Interviewer: This site on a bacterial globin mixes hydrophobic side chains with many arginines. How does a minibinder cover the greasy parts while accommodating the charges?

The target is: MVDLTEEQVYARVGEEGFARLVRAFYAQVPGDDILGPMYPPADLDGAEIRLRDFLVGRFGGPPRYVEQRGHPRLRMRHMPFAIDQRARDRWMVLMENALDEARLPHDVTALMREFLDGVATFMINRT

The starting binder is: GEFEKERARLVRGAEYLVAFLYAFLNPDEEFFDEENVPEPFRELHDSFIEERDEYLERARESKSIEETRRIIEELNAATKRFMRELADLGRAQ

Structure prediction before any mutation:
């Protein structure tokens, strides 16, 4: 059996698939007692677009995020860079719900879950 | 060839992992006045960006997949250090 590669996901699910996933994730954030306070309300639409464009480019689609954002810039005022195990675990709970809601092919879902789980763990910076 | 394609794929993945820090955690709208970013944060960030760019260039020029992966592991470690140092500086505020 030929394994699905990350570069093939975009061809399988298109812009709409990534949009469904990311929208489902961020729809949960305002009501979440852990993650909600980490996101300024005025930035939720922007956060959705950034994550969508990131995933699109990461999974074989157009590299809009990397090409359009230019040099990375640090934005610290309400810094969410204090990410502990509790926040990471909650992020994955909301992401698992979003994966279920997005109704992507099972092999795509499994591959994306593994990637997102690894990224969530990578982001922990506070024990 | 196959080596160059796999190297490019690995480097792209590493570049995107670093970019995830900003895509997920940084809003489009400014939370602070960039002209007033405290010097320790700016110095730390500028140092990290310079380090990141050096690692990515080394990876793009690597001569084997084993070397590519090793350089990327170093970049990931540097990224984790940067994230911890940012958290430490933010705590001191």
């Amino acid at each position: 059996m030929v394994d699905l590669t990350e570069e093939q996901v975009y061809a399988r699910v298109g812009e709409e698939g990534f949009a469904r996933l990311v929208r489902a994730f961020y729809a949960q954030v305002p009501g979440d007692d852990i993650l909600g306070p980490m996101y300024p309300p005025a930035d939720l639409d922007g956060a959705e677009i950034r994550l969508r464009d990131f995933l699109v480019g990461r999974f074989g689609g157009p590299p809009r995020y990397v090409e359009q954002r230019g040099h990375p810039r640090l934005r610290m005022r309400h810094m969410p860079f204090a990410i502990d195990q509790r926040a990471r675990d909650r992020w994955m709970v909301l992401m698992e719900n979003a994966l279920d809601e997005a109704r992507l092919p099972h092999d795509v879902t499994a591959l994306m879950r593994e990637f997102l789980d690894g990224v969530a763990t990578f982001m922990i910076n506070r024990t | 060839g196959e080596f160059e394609k796999e190297r490019a794929r690995l480097v792209r993945g590493a570049e995107y992992l670093v970019a995830f820090l900003y895509a997920f955690l940084n809003p489009d709208e400014e939370f602070f006045d960039e002209e007033n970013v405290p010097e320790p944060f700016r110095e730390l960030h500028d140092s990290f960006i310079e380090e990141r760019d050096e690692y990515l260039e080394r990876a793009r020029e690597s001569k084997s997949i084993e070397e590519t992966r090793r350089i990327i592991e170093e970049l990931n470690a540097a990224t984790k250090r940067f994230m911890r140092e940012l958290a430490d500086l933010g705590r001191a505020q």

Designer: Variants offer clues, each compared with the running best and carried forward only if it ranks higher. All structures and binding effects here are computed predictions, not measurements.

Interviewer: Where does Y to R at position 16, in the binder's first helix, stand against the start?

Designer: Far behind in predicted binding. The tyrosine lies against target F54, G57, R58 and V66, whereas arginine yields no reliable pose. Losing the ring and putting positive charge beside target R58 may both hurt.

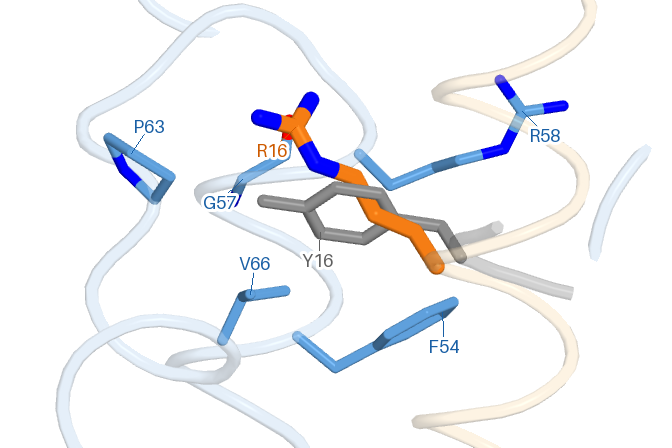
Y to R at position 16 near target F54 and R58, with the old side chain gray, the new one orange and target residues blue. Throughout, dashed lines are the polar contacts of just the one model drawn; some don't hold up in repeat predictions, and the text doesn't count them.

Interviewer: Does E to S at loop position 29 gain or lose affinity?

Designer: Neither, as modelled. Glutamate only grazes target A42, D43 and R75, and serine finds no lasting partner in this setting.

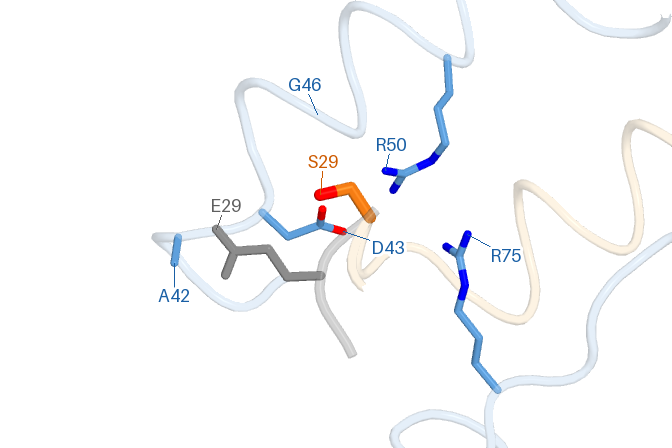
E to S at position 29, near target D43, R50 and R75.

Interviewer: Is N to I at position 76, in the third helix, expected to enhance or reduce affinity?

Designer: To reduce it. Asparagine rests on target F122. Isoleucine might seem a natural partner for that ring, but the complex becomes uncertain, and the contacts do not say why.

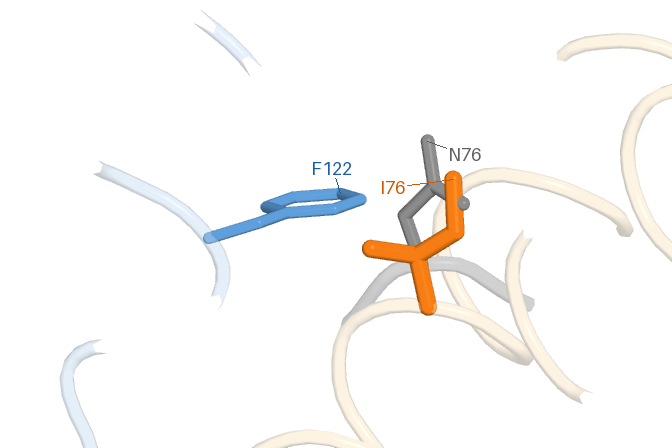
N to I at position 76, beside target F122.

Interviewer: Does F to E at position 41, in the second helix, make a better binder?

Designer: No, they are predicted to be on par. Phenylalanine skims target L74 and glutamate skims target M76, so little seems at stake.

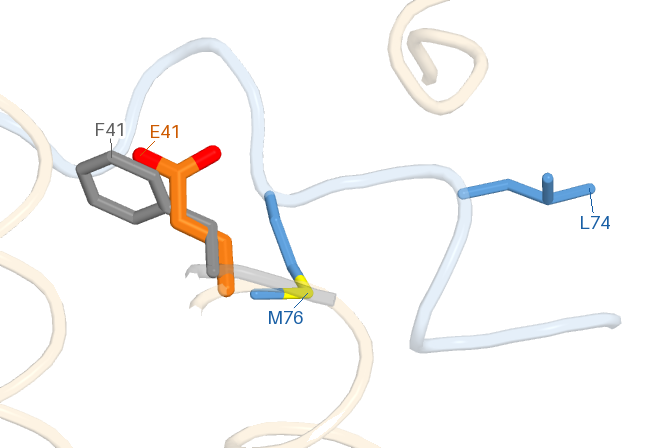
F to E at position 41, near target L74 and M76.

Interviewer: What is the impact of H to W at position 45, in the same helix?

Designer: Strongly negative, by prediction. Histidine sits against target L74, while the tryptophan variant cannot be placed with confidence. The larger ring may not fit against this target loop.

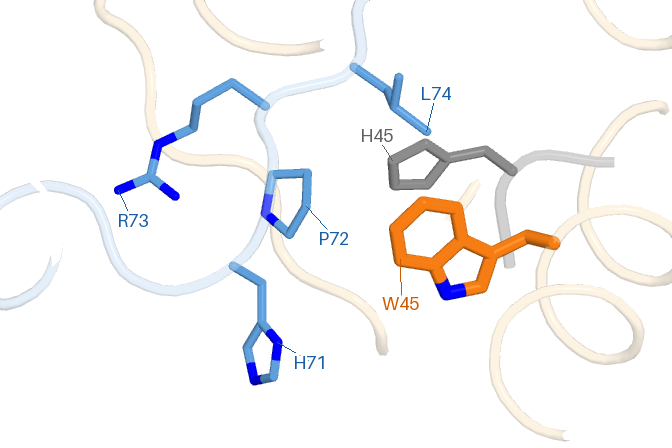
H to W at position 45, beside target H71 through L74.

Interviewer: Where does a variant stand with both E to I at first-helix position 15 and P to L at loop position 27?

Designer: Ahead in predicted binding, so it becomes the running best. Position 15 brushes target V66 either way. Position 27 trades proline's contact with target D43 for leucine's with target L74, R75 and F81. That largely hydrophobic packing could explain the gain, but neither edit is assessed alone.

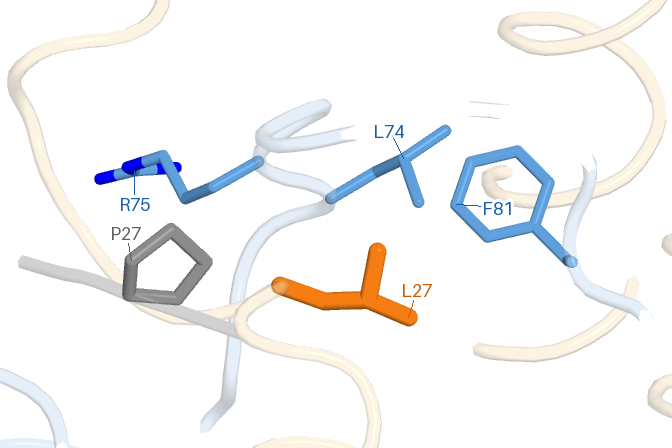
P to L at position 27 near target L74, R75 and F81, with the old binder overlaid on the new pose.

Interviewer: Does L to N at position 17, in the first helix, gain or lose affinity?

Designer: It loses predicted affinity. Leucine covers target V119 and F122, while asparagine only grazes target R58 and F115. A polar amide probably suits this greasy patch poorly.

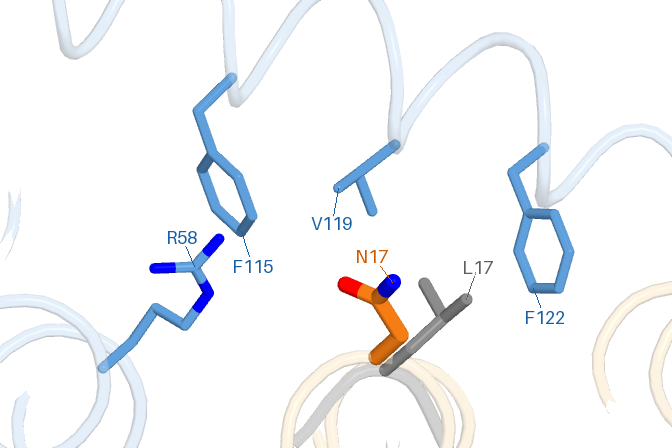
L to N at position 17, near target F115, V119 and F122.

Interviewer: Should F to W at position 20, one turn along, enhance or reduce affinity?

Designer: A reduction is expected. Both rings contact target F54, W91, V119 and M123, but binder F24 loses target I83, and binder L27 and F41 lose target F81. The extra bulk may disturb packing elsewhere.

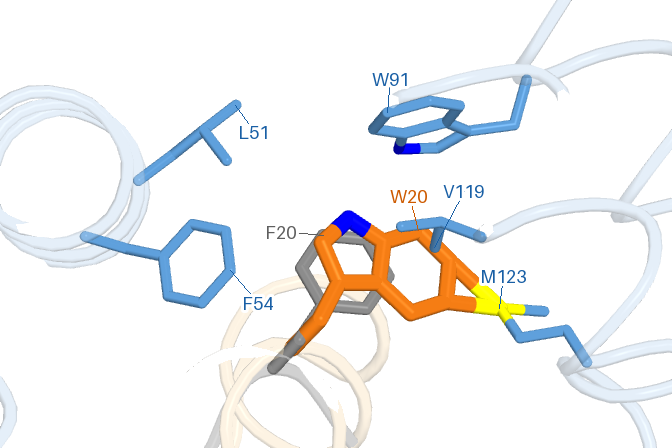
F to W at position 20, among target F54, W91, V119 and M123.

Interviewer: Is the binder better with D to W at loop position 28?

Designer: No, it is modelled as about equal. Aspartate has only glancing contact with target R50, R69, P72 and R75 in the running best, and tryptophan settles against nothing.

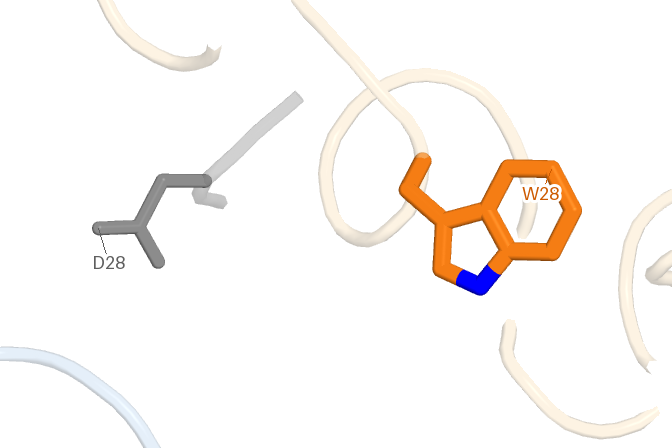
D to W at position 28, with the old binder overlaid on the new pose and no target residue close enough to show.

Interviewer: How does L to V at position 21, in the first helix, affect binding?

Designer: Positively, the prediction says, and the edit is kept. Leucine contacts target M123, while valine meets both F122 and M123. Its compact, branched shape may fit the pair more snugly.

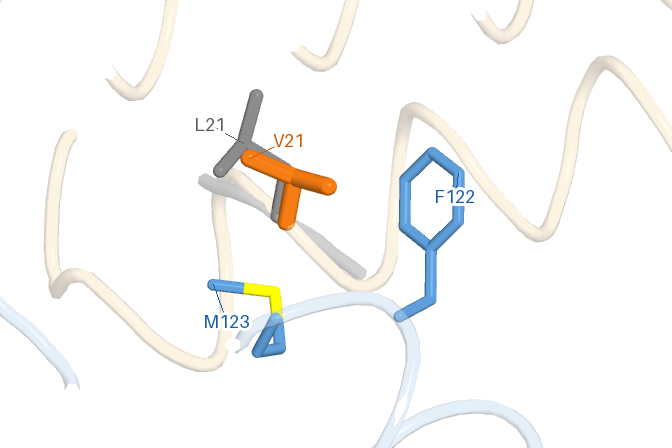
L to V at position 21, beside target F122 and M123.

Interviewer: Where does A to K at first-helix position 19, together with L to F at position 27, leave the binder?

Designer: Behind the running best in predicted binding. Alanine touches target F54 and Y65; lysine keeps Y65 and reaches V66 and P72, but gives up F54. At binder position 27, phenylalanine retains target L74 but loses F81. Either lost aromatic contact could matter, and the effects cannot be separated.

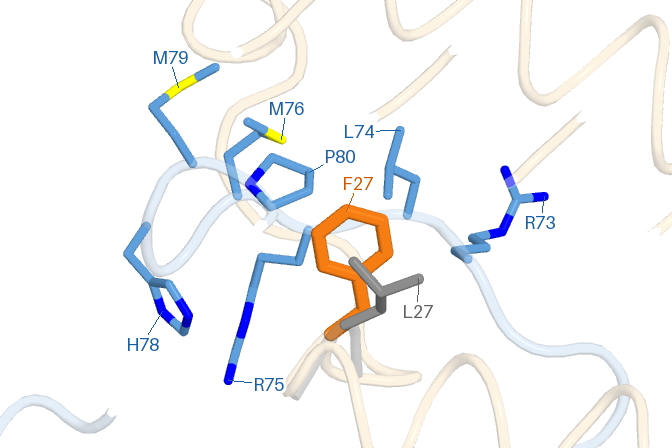
L to F at position 27, near target L74, R75 and M76.

Interviewer: Does R to E at position 91, in the third helix, gain or lose affinity?

Designer: It gains predicted affinity and is carried forward. Arginine puts a positive charge near target R126, whereas glutamate forms a salt bridge with it, presumably turning repulsion into attraction.

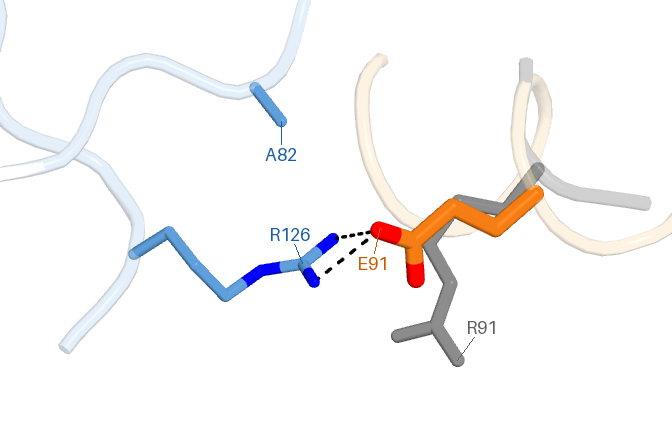
R to E at position 91, near target A82 and R126.

Interviewer: On this running best, is E to S at position 29 expected to be enhancing or reducing?

Designer: Expected to be enhancing, and it stays. Glutamate has no stable partner, while serine now hydrogen-bonds to target D43 and R50. Binder L27 also gains a backbone hydrogen bond with target R75, as does binder D28 with target R69. The same edit is neutral on the starting design, so the intervening edits may position the loop to use it.

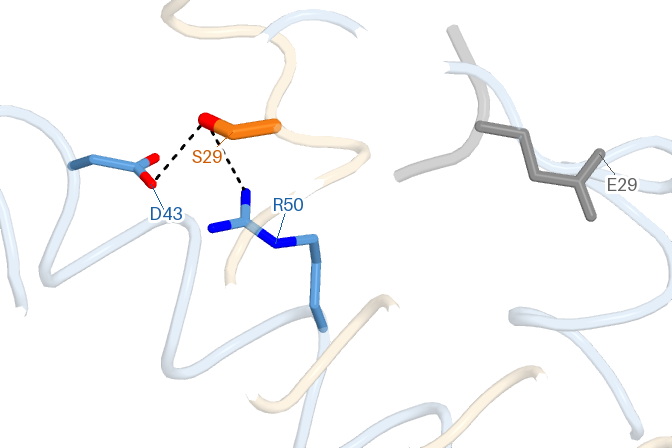
E to S at position 29 near target D43 and R50, with the old binder overlaid on the new pose.

Interviewer: Does I to F at position 15 give a better binder?

Designer: No, computed binding is level, so isoleucine remains. The ring turns a light touch on target V66 into packing against V66 and G70, but losses elsewhere, including binder A23's hydrogen bond to target Y65, may offset that.

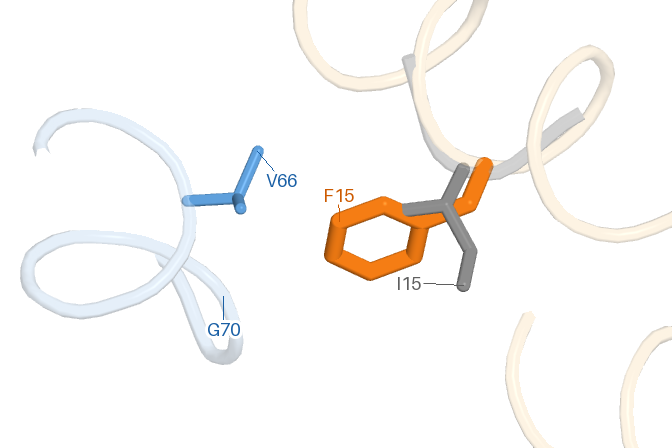
I to F at position 15, beside target V66 and G70.

Interviewer: How would you describe the impact of E to N at loop position 30?

Designer: Negative, as predicted binding goes. Glutamate forms salt bridges with target R50 and R69, while neutral asparagine holds no consistent contact. Binder S29 also loses its bond to target D43, suggesting that the charge helps anchor the loop.

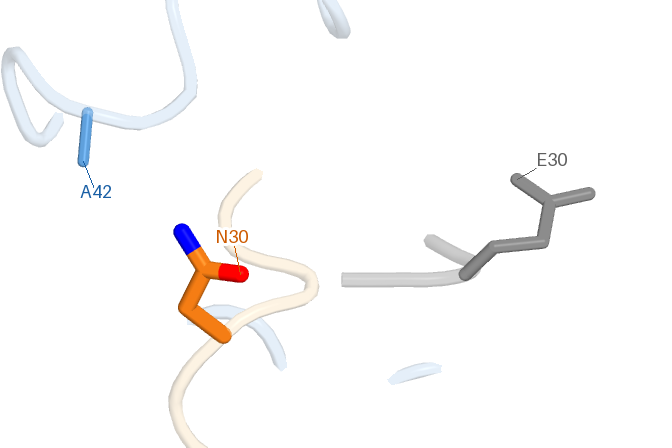
E to N at position 30 near target A42, with the old binder overlaid on the new pose.

Interviewer: Where does V to Y at position 21 stand?

Designer: Behind the running best, as modelled. Tyrosine keeps target M123 but loses F122, and binder F24 and L25 both lose target M123. With valine also ahead of leucine, space here appears limited.

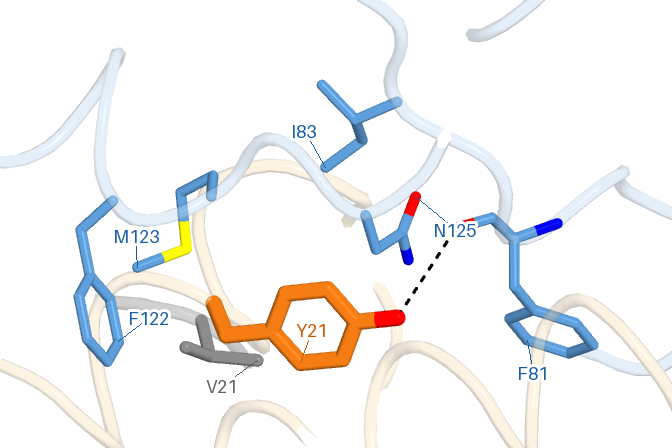
V to Y at position 21, near target I83, F122 and M123.

Interviewer: Which design is best overall?

Designer: The one carrying I15, V21, L27, S29 and E91, which is predicted to bind far better than the start.

Its sequence is: GEFEKERARLVRGAIYLVAFVYAFLNLDSEFFDEENVPEPFRELHDSFIEERDEYLERARESKSIEETRRIIEELNAATKRFMRELADLGEAQ

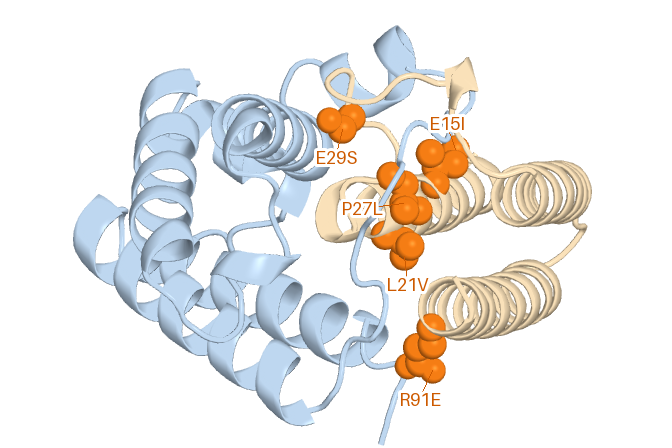
The final complex, with the target pale blue, the binder pale orange and side chains that differ from the start as orange spheres.

Interviewer: What does this target want from a binder?

Designer: The predictions favor a closely fitted hydrophobic face on the binder's first helix: aromatic Y16, F20 and F24, with aliphatic L17, V21 and L25, covering target F54, W91, F122 and M123. They favor binder L27, judged together with I15, against target L74 and F81. Around that core, they prefer binder S29 for hydrogen bonds, binder E30 facing target R50 and R69, and binder E91 facing target R126.

They argue against larger rings at binder positions 20, 21 and 45, arginine at 16 or 91, asparagine at 17 or 30, and isoleucine at 76. On this surface, fit and complementary charge appear to count for more than added bulk.